Nanobody variants against a Bacteroidales PPM-type phosphatase

The nanobody covers a helical surface near the C-terminal end of the target sequence, where hydrophobic side chains lie among acidic and other polar ones. The target is a PPM-type phosphatase domain-containing protein from Bacteroidales, possibly a single domain of it. All structures and binding outcomes here are computational estimates, and none has been measured.

Target sequence: MRYVYNQTVKGASHADAGKECQDASLSWTDDDLAIIVVSDGHSGEKHSNSATGAALASQITQNHLREFCNDVDAKWLSHQSDDNIKRLCTSILAEWTREIDELEEGADIVSYGCTLIAFAQTKHFWFALQIGDGRCVMQNKAGEWIQPIPWDDRCILNMTTSLCDENAANEFRFAYGDVESIPKAVFLCSDGIDGTFGSGELLYGFYGNIIKSINDDGIENVVSQLPEVLSHYSRTVSKDDMSIAFVLNDT

Starting nanobody: QVQLQESGGGLVQAGGSLRLSCTTSGFTSDIFSVSWFRQAPGEEREFVGAIRKRSGGTDYADSVKGRFTISRDNAKNTFYLQMNSLKTEDTAVYYCAASKYLIRLFIENYDYWGQGTQVTVSS

Predicted starting complex, target first:
């Protein structure tokens, strides 16, 4: 049985300041398709609409991934997987930009700036895409924790790439695989969660404990506690908005 | 009114066994797990293992897997840590703690702690 879930919680800093949450997450699944998306809206005065930017990015990405995955089986046979994913990323960016202009004519795109991480899986393949920080983590079929998307040197300390960058179309990173490499689990997080744990070992421990708790006590019991656990870590450690999304494959 | 009290610590030779008890009172329906931690002199307190109160599912730190076992006796409101094949590195004060969550928290985020019991493993 496959589980697909997402949770976003407003961070302590935004709650204390009376501000809105600037993270967004979505998930979607049917018999053959699973999609998870996380977007982190940038902080600061020049990004005053970043909550809207993140919400739009998440919804647009989910819709584009659904269409792409429903149409793509023949396209993978063409050996053009890199080009297909690049076109998908470009189409997401183009629609995000257009939707912002429709919402606010002549809008400063920088004010909507956000990151984007997404993962999609069919019964035949998977792929993940990312611009900006946050983290995509997988547990492969051998039980090893890996990060499939190539690391970006520009995402060091306070620096990150963004959907609002002038060269955003060339800043997407991605990874993919066929049916033989479909993972046992995939987790996406915003940097609030990533920063809470501070290391891969601690982050993998947190994710592994979620999986173990679900296996022992069931998905409903665990996910009902996740909002409070994330709020607690935001209050006590990161202060940031907290987003998690995951796909757990029944193996 | 949640209370935990450890007992059963003492001196034991390497290779030996010892069973610790964590006697509990005042647990409410929103307590979901009991964990054991230990702290050697000059070191930070570290996770040893946990039991989920409802399912009975257990987790263990890698350093103790296969040697330590957590169990419970609901009639006595007691949780046990059975420690076998003890090593000198297992010397520490052992604590039990309770949590409202199924997911394991950072140590500083536990609200309910026992007083601790000393275990000393001699060579």
């Amino acid at each position: 049985m496959r589980y697909v879930y997402n949770q976003t919680v407003k961070g302590a800093s935004h709650a204390d300041a009376g501000k809105e949450c600037q993270d967004a997450s979505l998930s979607w699944t049917d018999d053959d398709l699973a999609i998870i998306v996380v977007s982190d809206g940038h902080s600061g005065e020049k990004h005053s609409n970043s909550a809207t930017g993140a919400a739009l990015a998440s919804q647009i990405t989910q819709n584009h991934l659904r269409e792409f995955c429903n149409d793509v089986d023949a396209k993978w046979l063409s050996h053009q997987s890199d080009d297909n994913i690049k076109r998908l990323c470009t189409s997401i960016l183009a629609e995000w930009t257009r939707e912002i202009d429709e919402l606010e004519e002549g809008a400063d795109i920088v004010s909507y700036g956000c990151t984007l991480i997404a993962f999609a899986q069919t019964k035949h393949f998977w792929f993940a895409l990312q611009i900006g920080d946050g983290r995509c983590v997988m547990q492969n079929k051998a039980g090893e924790w890996i990060q499939p998307i190539p690391w970006d040197d520009r995402c060091i300390l306070n620096m990150t790439t963004s959907l609002c960058d002038e060269n955003a179309a060339n800043e997407f990173r991605f990874a993919y695989g066929d049916v033989e490499s479909i993972p046992k689990a995939v987790f996406l997080c915003s940097d609030g969660i990533d920063g809470t744990f501070g290391s891969g070992e601690l982050l993998y421990g947190f994710y592994g404990n979620i999986i173990k708790s679900i296996n022992d006590d069931g998905i409903e019991n665990v996910v009902s506690q996740l909002p409070e656990v994330l709020s607690h870590y935001s209050r006590t450690v990161s202060k940031d908005d907290m987003s998690i999304a995951f796909v757990l494959n029944d193996t | 009114q949640v209370q935990l009290q450890e007992s059963g610590g003492g001196l034991v030779q390497a290779g030996g066994s010892l069973r610790l008890s964590c006697t509990t009172s005042g647990f409410t329906s929103d307590i979901f797990s009991v964990s054991w931690f230990r702290q050697a002199p000059g070191e930070e307190r570290e996770f040893v293992g946990a039991i989920r109160k409802r399912s009975g599912g257990t987790d263990y730190a890698d350093s103790v897997k296969g040697r330590f076992t957590i169990s419970r006796d609901n009639a006595k409101n007691t949780f046990y840590l059975q420690m076998n094949s003890l090593k000198t590195e297992d010397t520490a004060v052992y604590y039990c703690a309770a949590s409202k969550y199924l997911i394991r928290l950072f140590i500083e985020n536990y609200d309910y702690w026992g007083q601790g019991t000393q275990v000393t493993v001699s060579s």

Numbering is sequential along each chain, with no antibody scheme. Every residue cited above 190 is the target's, and the rest are the nanobody's. Each round modifies the incumbent, the best design so far.

Round 1 puts serine in place of Arg52 and lysine in place of Arg54, both in CDR2. Predicted affinity rises, and both are kept. Arg52 forms a salt bridge with Asp216 but sits near the positive Lys212, whereas Ser52 hydrogen-bonds to Asp217. Position 54 trades a salt bridge with Asp217 for a hydrogen bond to Asn221. Relief of charge repulsion may contribute, though neither replacement is tested alone.

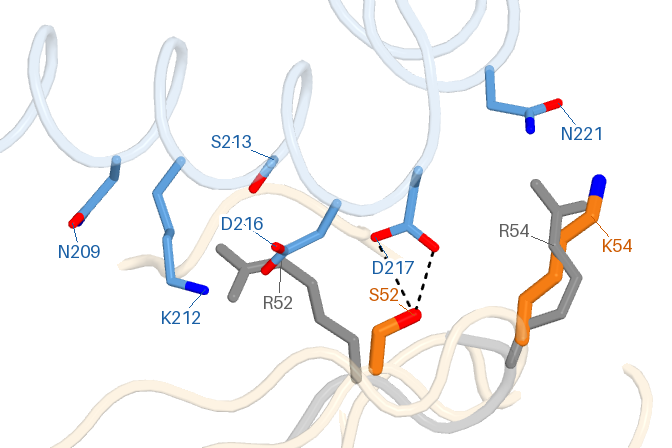
Serine in place of Arg52 and lysine in place of Arg54 near Lys212, Asp216, Asp217 and Asn221, with old side chains gray, new ones orange and target residues blue. These views use one predicted model apiece and draw its polar contacts as dashes; the text follows the consensus of the predictions, so the two can differ.

Round 2 tries leucine in place of Tyr101 and histidine in place of Leu105, in CDR3. The variant ranks far worse. In the incumbent, Tyr101 lies against Gln225, Glu228 and Val229, and Leu105 against Tyr233. That packing may suffer, but the variant cannot be placed reliably on the target.

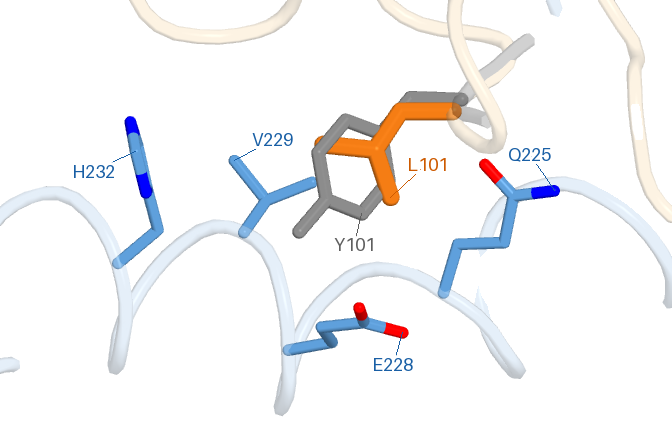
Leucine in place of Tyr101, near Gln225, Glu228, Val229 and His232.

In round 3, with asparagine in place of Gly57 in CDR2, predicted affinity falls sharply. Glycine only grazes Asp216, while asparagine rests on it and hydrogen-bonds to its backbone, so the contacts do not explain the loss. The loop may need a backbone shape that glycine adopts more easily.

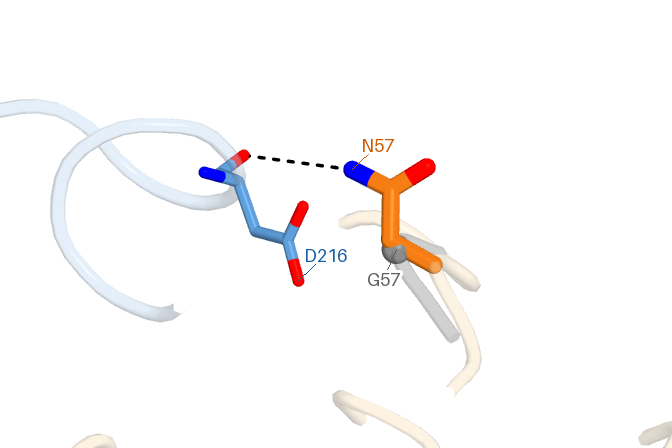
Asparagine in place of Gly57, beside Asp216.

Round 4, histidine in place of Arg104 in CDR3, ranks far worse. Both residues pack against Asn209 and hydrogen-bond to it, leaving no clear local cause. Arginine's positive charge may suit this largely acidic surface.

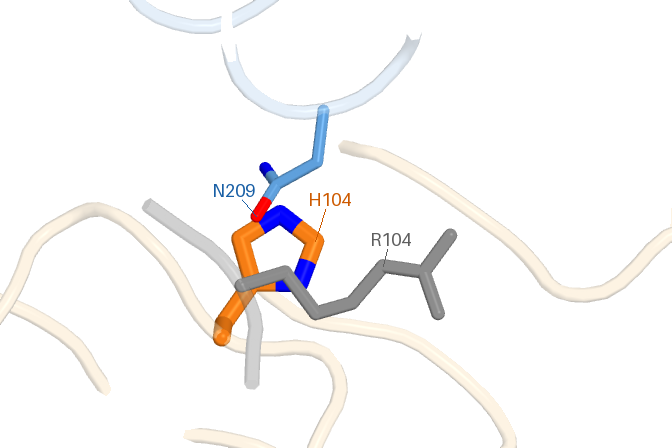
Histidine in place of Arg104, beside Asn209.

Round 5 puts proline in place of Phe106 in CDR3. It ranks better and becomes the incumbent. Phenylalanine contacts Phe197 and Leu202, while proline hardly reaches Tyr233, but neighboring Leu105 gains packing against Phe206 and Val229. Proline's restricted backbone may hold the loop in a shape that seats this leucine.

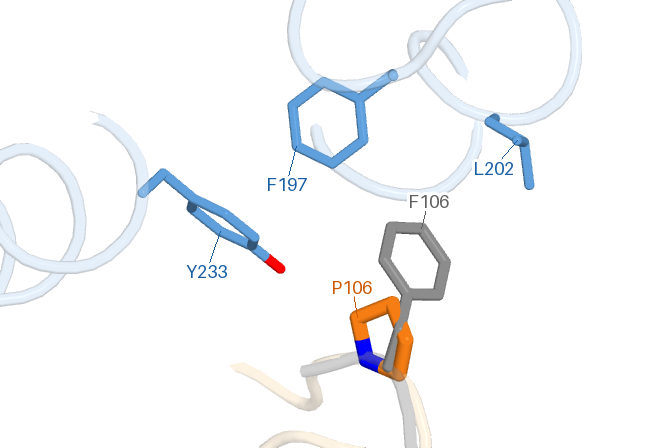
Proline in place of Phe106, with Phe197, Leu202 and Tyr233.

Round 6 combines asparagine in place of Asp59 in CDR2 with isoleucine in place of Leu102 and glycine in place of Arg104 in CDR3. Predicted affinity falls steeply. Position 59 loses its charge and its contact with Lys212. Ile102 lacks leucine's backbone hydrogen bonds to Ser213 and Gln225, and Gly104 keeps only the backbone bond to Asn209. Any of these losses could matter.

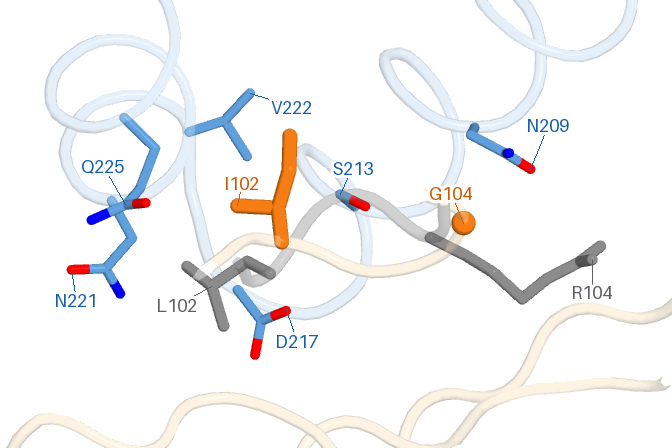
Isoleucine in place of Leu102 and glycine in place of Arg104, near Asn209, Ser213, Val222 and Gln225.

Round 7 places leucine in place of Ile31 and glutamine in place of Phe32, in CDR1, and ranks worse. Before and after, position 31 has no stable contact and position 32 only brushes Gln225. The effect may be indirect, since Ser55 loses packing against Asp217 and Leu105 against Val229.

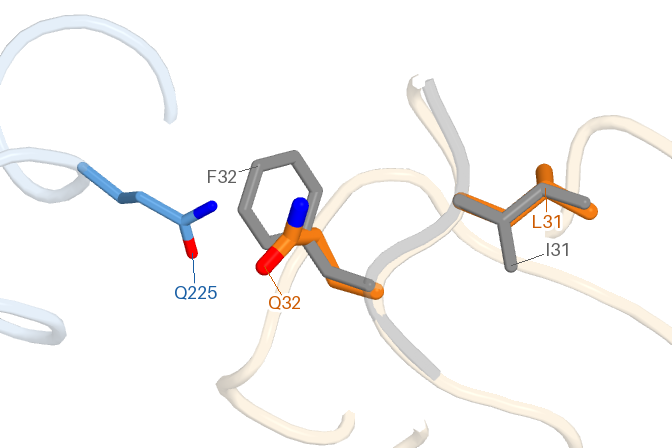
Leucine in place of Ile31 and glutamine in place of Phe32, with Gln225.

Round 8 introduces lysine in place of Ser52, arginine in place of Tyr101 and leucine in place of Ile103. A large fall in predicted affinity follows. The replacements touch Ser52's bond to Asp217, Tyr101's packing and Ile103's fit against Asn209, Ile210 and Val222. With no dependable model of the complex, their effects are unclear.

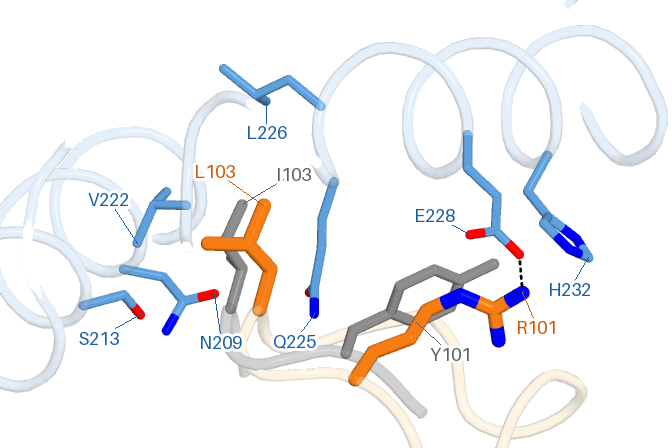
Arginine in place of Tyr101 and leucine in place of Ile103, near Asn209, Val222, Gln225 and Glu228.

Round 9 has leucine in place of Phe32, aspartate in place of Leu102 and glutamine in place of Arg104. It ranks far worse, and its binding geometry is uncertain. Leu102 lies against Asp217, Asn221 and Val222, where a carboxylate would plausibly be repelled or poorly solvated.

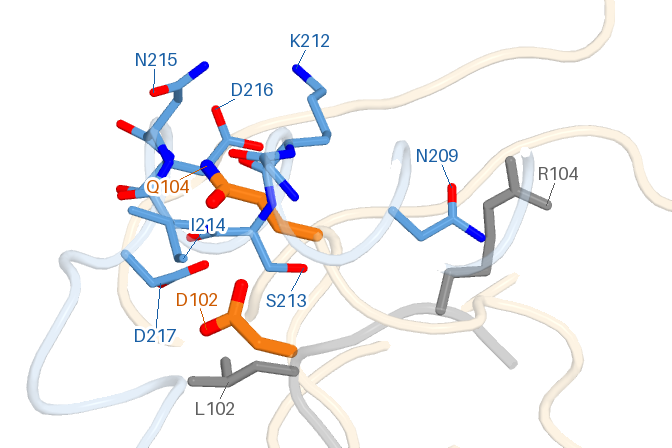
Aspartate in place of Leu102 and glutamine in place of Arg104, overlaid on the earlier design's pose near Asn209, Ser213 and Asp217.

With proline in place of Gly57 in round 10, predicted affinity falls a long way. No reliable pose emerges. Glycine has little contact with Asp216 to lose, which again suggests a backbone requirement.

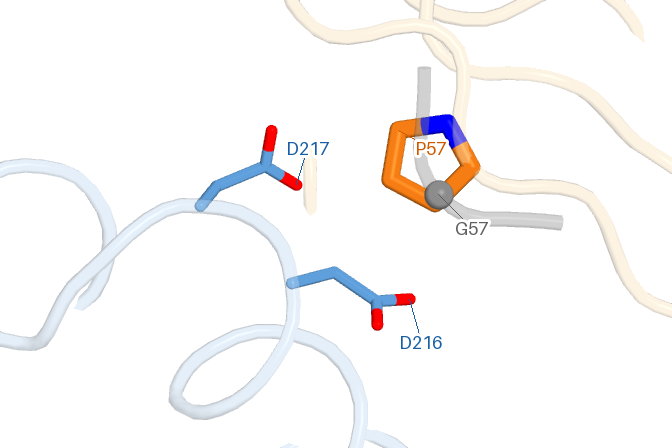
Proline in place of Gly57, near Asp216 and Asp217.

Round 11 tests methionine in place of Phe32, glutamine in place of Ser55 and phenylalanine in place of Tyr101. The combination ranks worse. Met32 stays peripheral, and Phe101 keeps the ring's contacts and adds His232. In CDR2, Gln55 loses serine's side-chain hydrogen bond to Asp217, one possible cause.

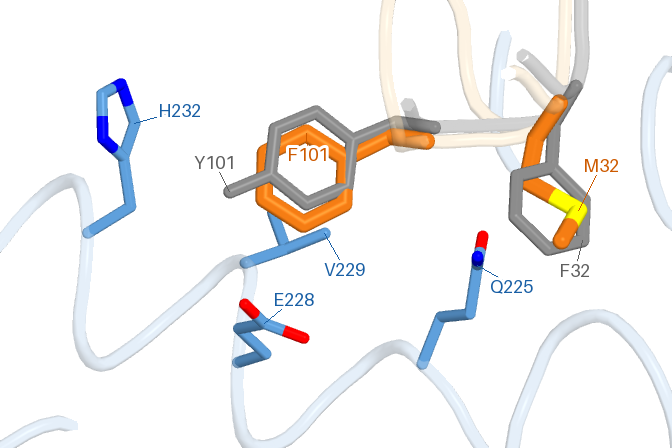
Methionine in place of Phe32 and phenylalanine in place of Tyr101, with Gln225, Glu228, Val229 and His232.

Round 12 uses leucine in place of Asp59 and leucine in place of Ile103. Predicted affinity falls heavily. The pair removes a negative charge beside Lys212 and reshapes the side chain that meets Ile210 and Val222. Either could be costly, but the new contacts cannot be modelled with confidence.

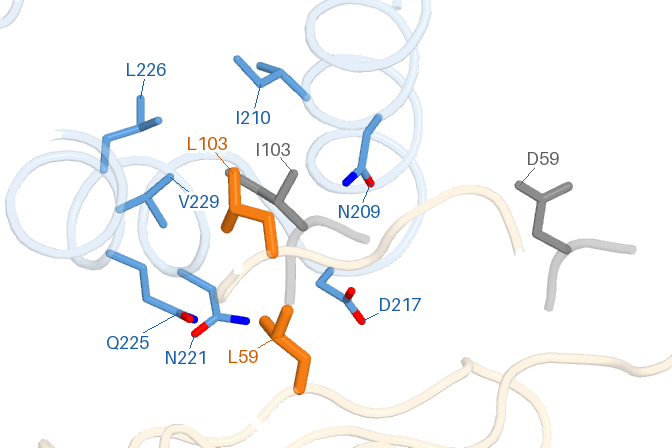
Leucine in place of both Asp59 and Ile103, with Asn209, Ile210, Leu226 and Val229.

Round 13 brings threonine in place of Ser52, threonine in place of Ile103 and lysine in place of Arg104. The result ranks far worse and has no trustworthy pose. Among other possibilities, the smaller, polar Thr103 may be a poor match for Ile210 and Val222.

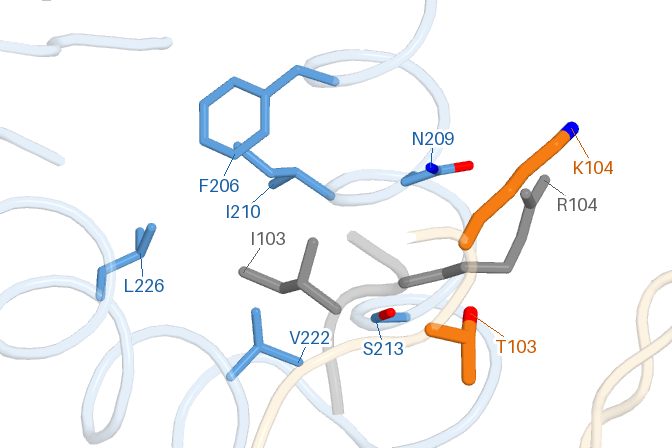
Threonine in place of Ile103 and lysine in place of Arg104, overlaid on the earlier design's pose near Asn209, Ile210 and Val222.

Round 14 pairs proline in place of Gly57 with asparagine in place of Arg104, and predicted affinity falls sharply. Pro57 makes no lasting contact, and Asn104 keeps the backbone bond to Asn209 without arginine's packing. Since Pro57 is already damaging alone, the share due to Asn104 is unknown.

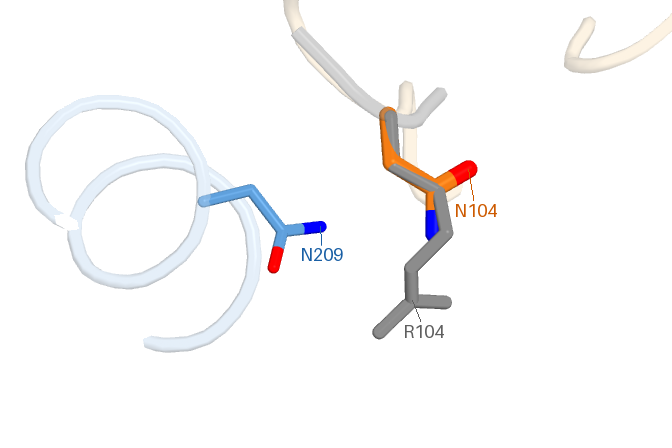
Asparagine in place of Arg104, beside Asn209.

Round 15 puts glutamine in place of Phe32, arginine in place of Lys54 and phenylalanine in place of Asn109. Predicted affinity rises, and all three carry forward. In CDR3, Asn109's hydrogen bond to His232 gives way to a ring lying against Val229, His232 and Tyr233. Arg54 rests on Asn221, and Gln32 stays marginal. Covering that hydrophobic and aromatic patch is a plausible source of the gain, but no variant isolates it.

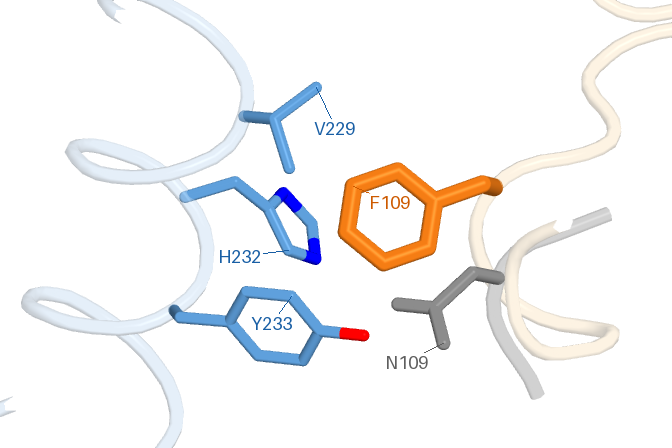
Phenylalanine in place of Asn109, with Val229, His232 and Tyr233.

Round 16, histidine in place of Leu102 and asparagine in place of Phe109, ranks far worse. His102 keeps the backbone bonds and adds a hydrogen bond to Asp217 but leaves Val222, while Asn109 reaches only His232. Both exchange nonpolar contact for hydrogen bonding, apparently a poor trade when made together.

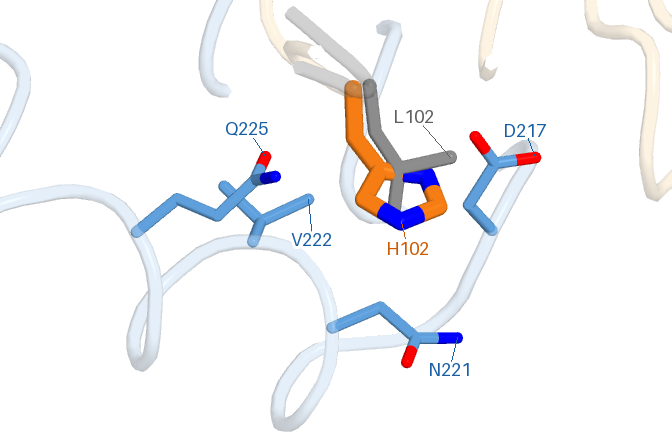
Histidine in place of Leu102, near Asp217, Asn221, Val222 and Gln225.

The best design overall is that of round 15, which ranks far better than the start and has a confidently predicted interface. It differs by Gln32, Ser52, Pro106 and Phe109, with position 54 back to arginine.

Final nanobody: QVQLQESGGGLVQAGGSLRLSCTTSGFTSDIQSVSWFRQAPGEEREFVGAISKRSGGTDYADSVKGRFTISRDNAKNTFYLQMNSLKTEDTAVYYCAASKYLIRLPIEFYDYWGQGTQVTVSS

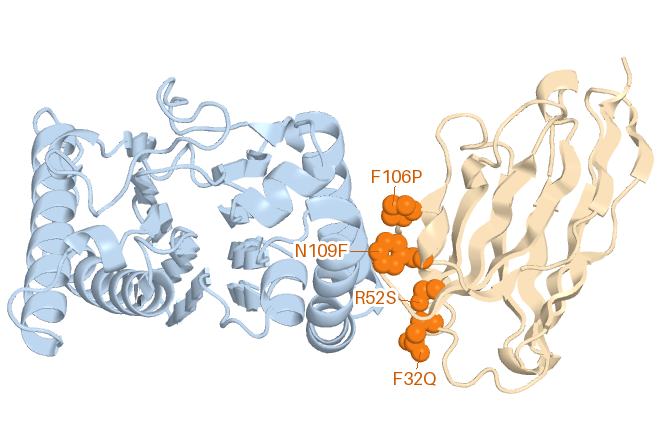
The whole final complex, with the target pale blue, the nanobody pale orange and side chains that differ from the start as orange spheres.

The predictions favor a CDR3 that lays hydrophobic side chains along the target's helices: aromatic rings at 101 and 109 around Val229, leucine at 102 against Val222, isoleucine at 103 against Ile210, Val222 and Leu226, and leucine at 105 against Phe206 and Val229. Backbone hydrogen bonds tie this loop to Asn209, Ser213 and Gln225, with arginine preferred at 104 and proline at 106. In CDR2, they favor small hydrogen-bond donors at 52 and 55 facing Asp217, and glycine at 57. Single replacements argue against asparagine or proline at 57 and histidine at 104. Combined replacements suggest, less firmly, avoiding positive charge at 52, loss of Asp59 and polar side chains at 102 or 103.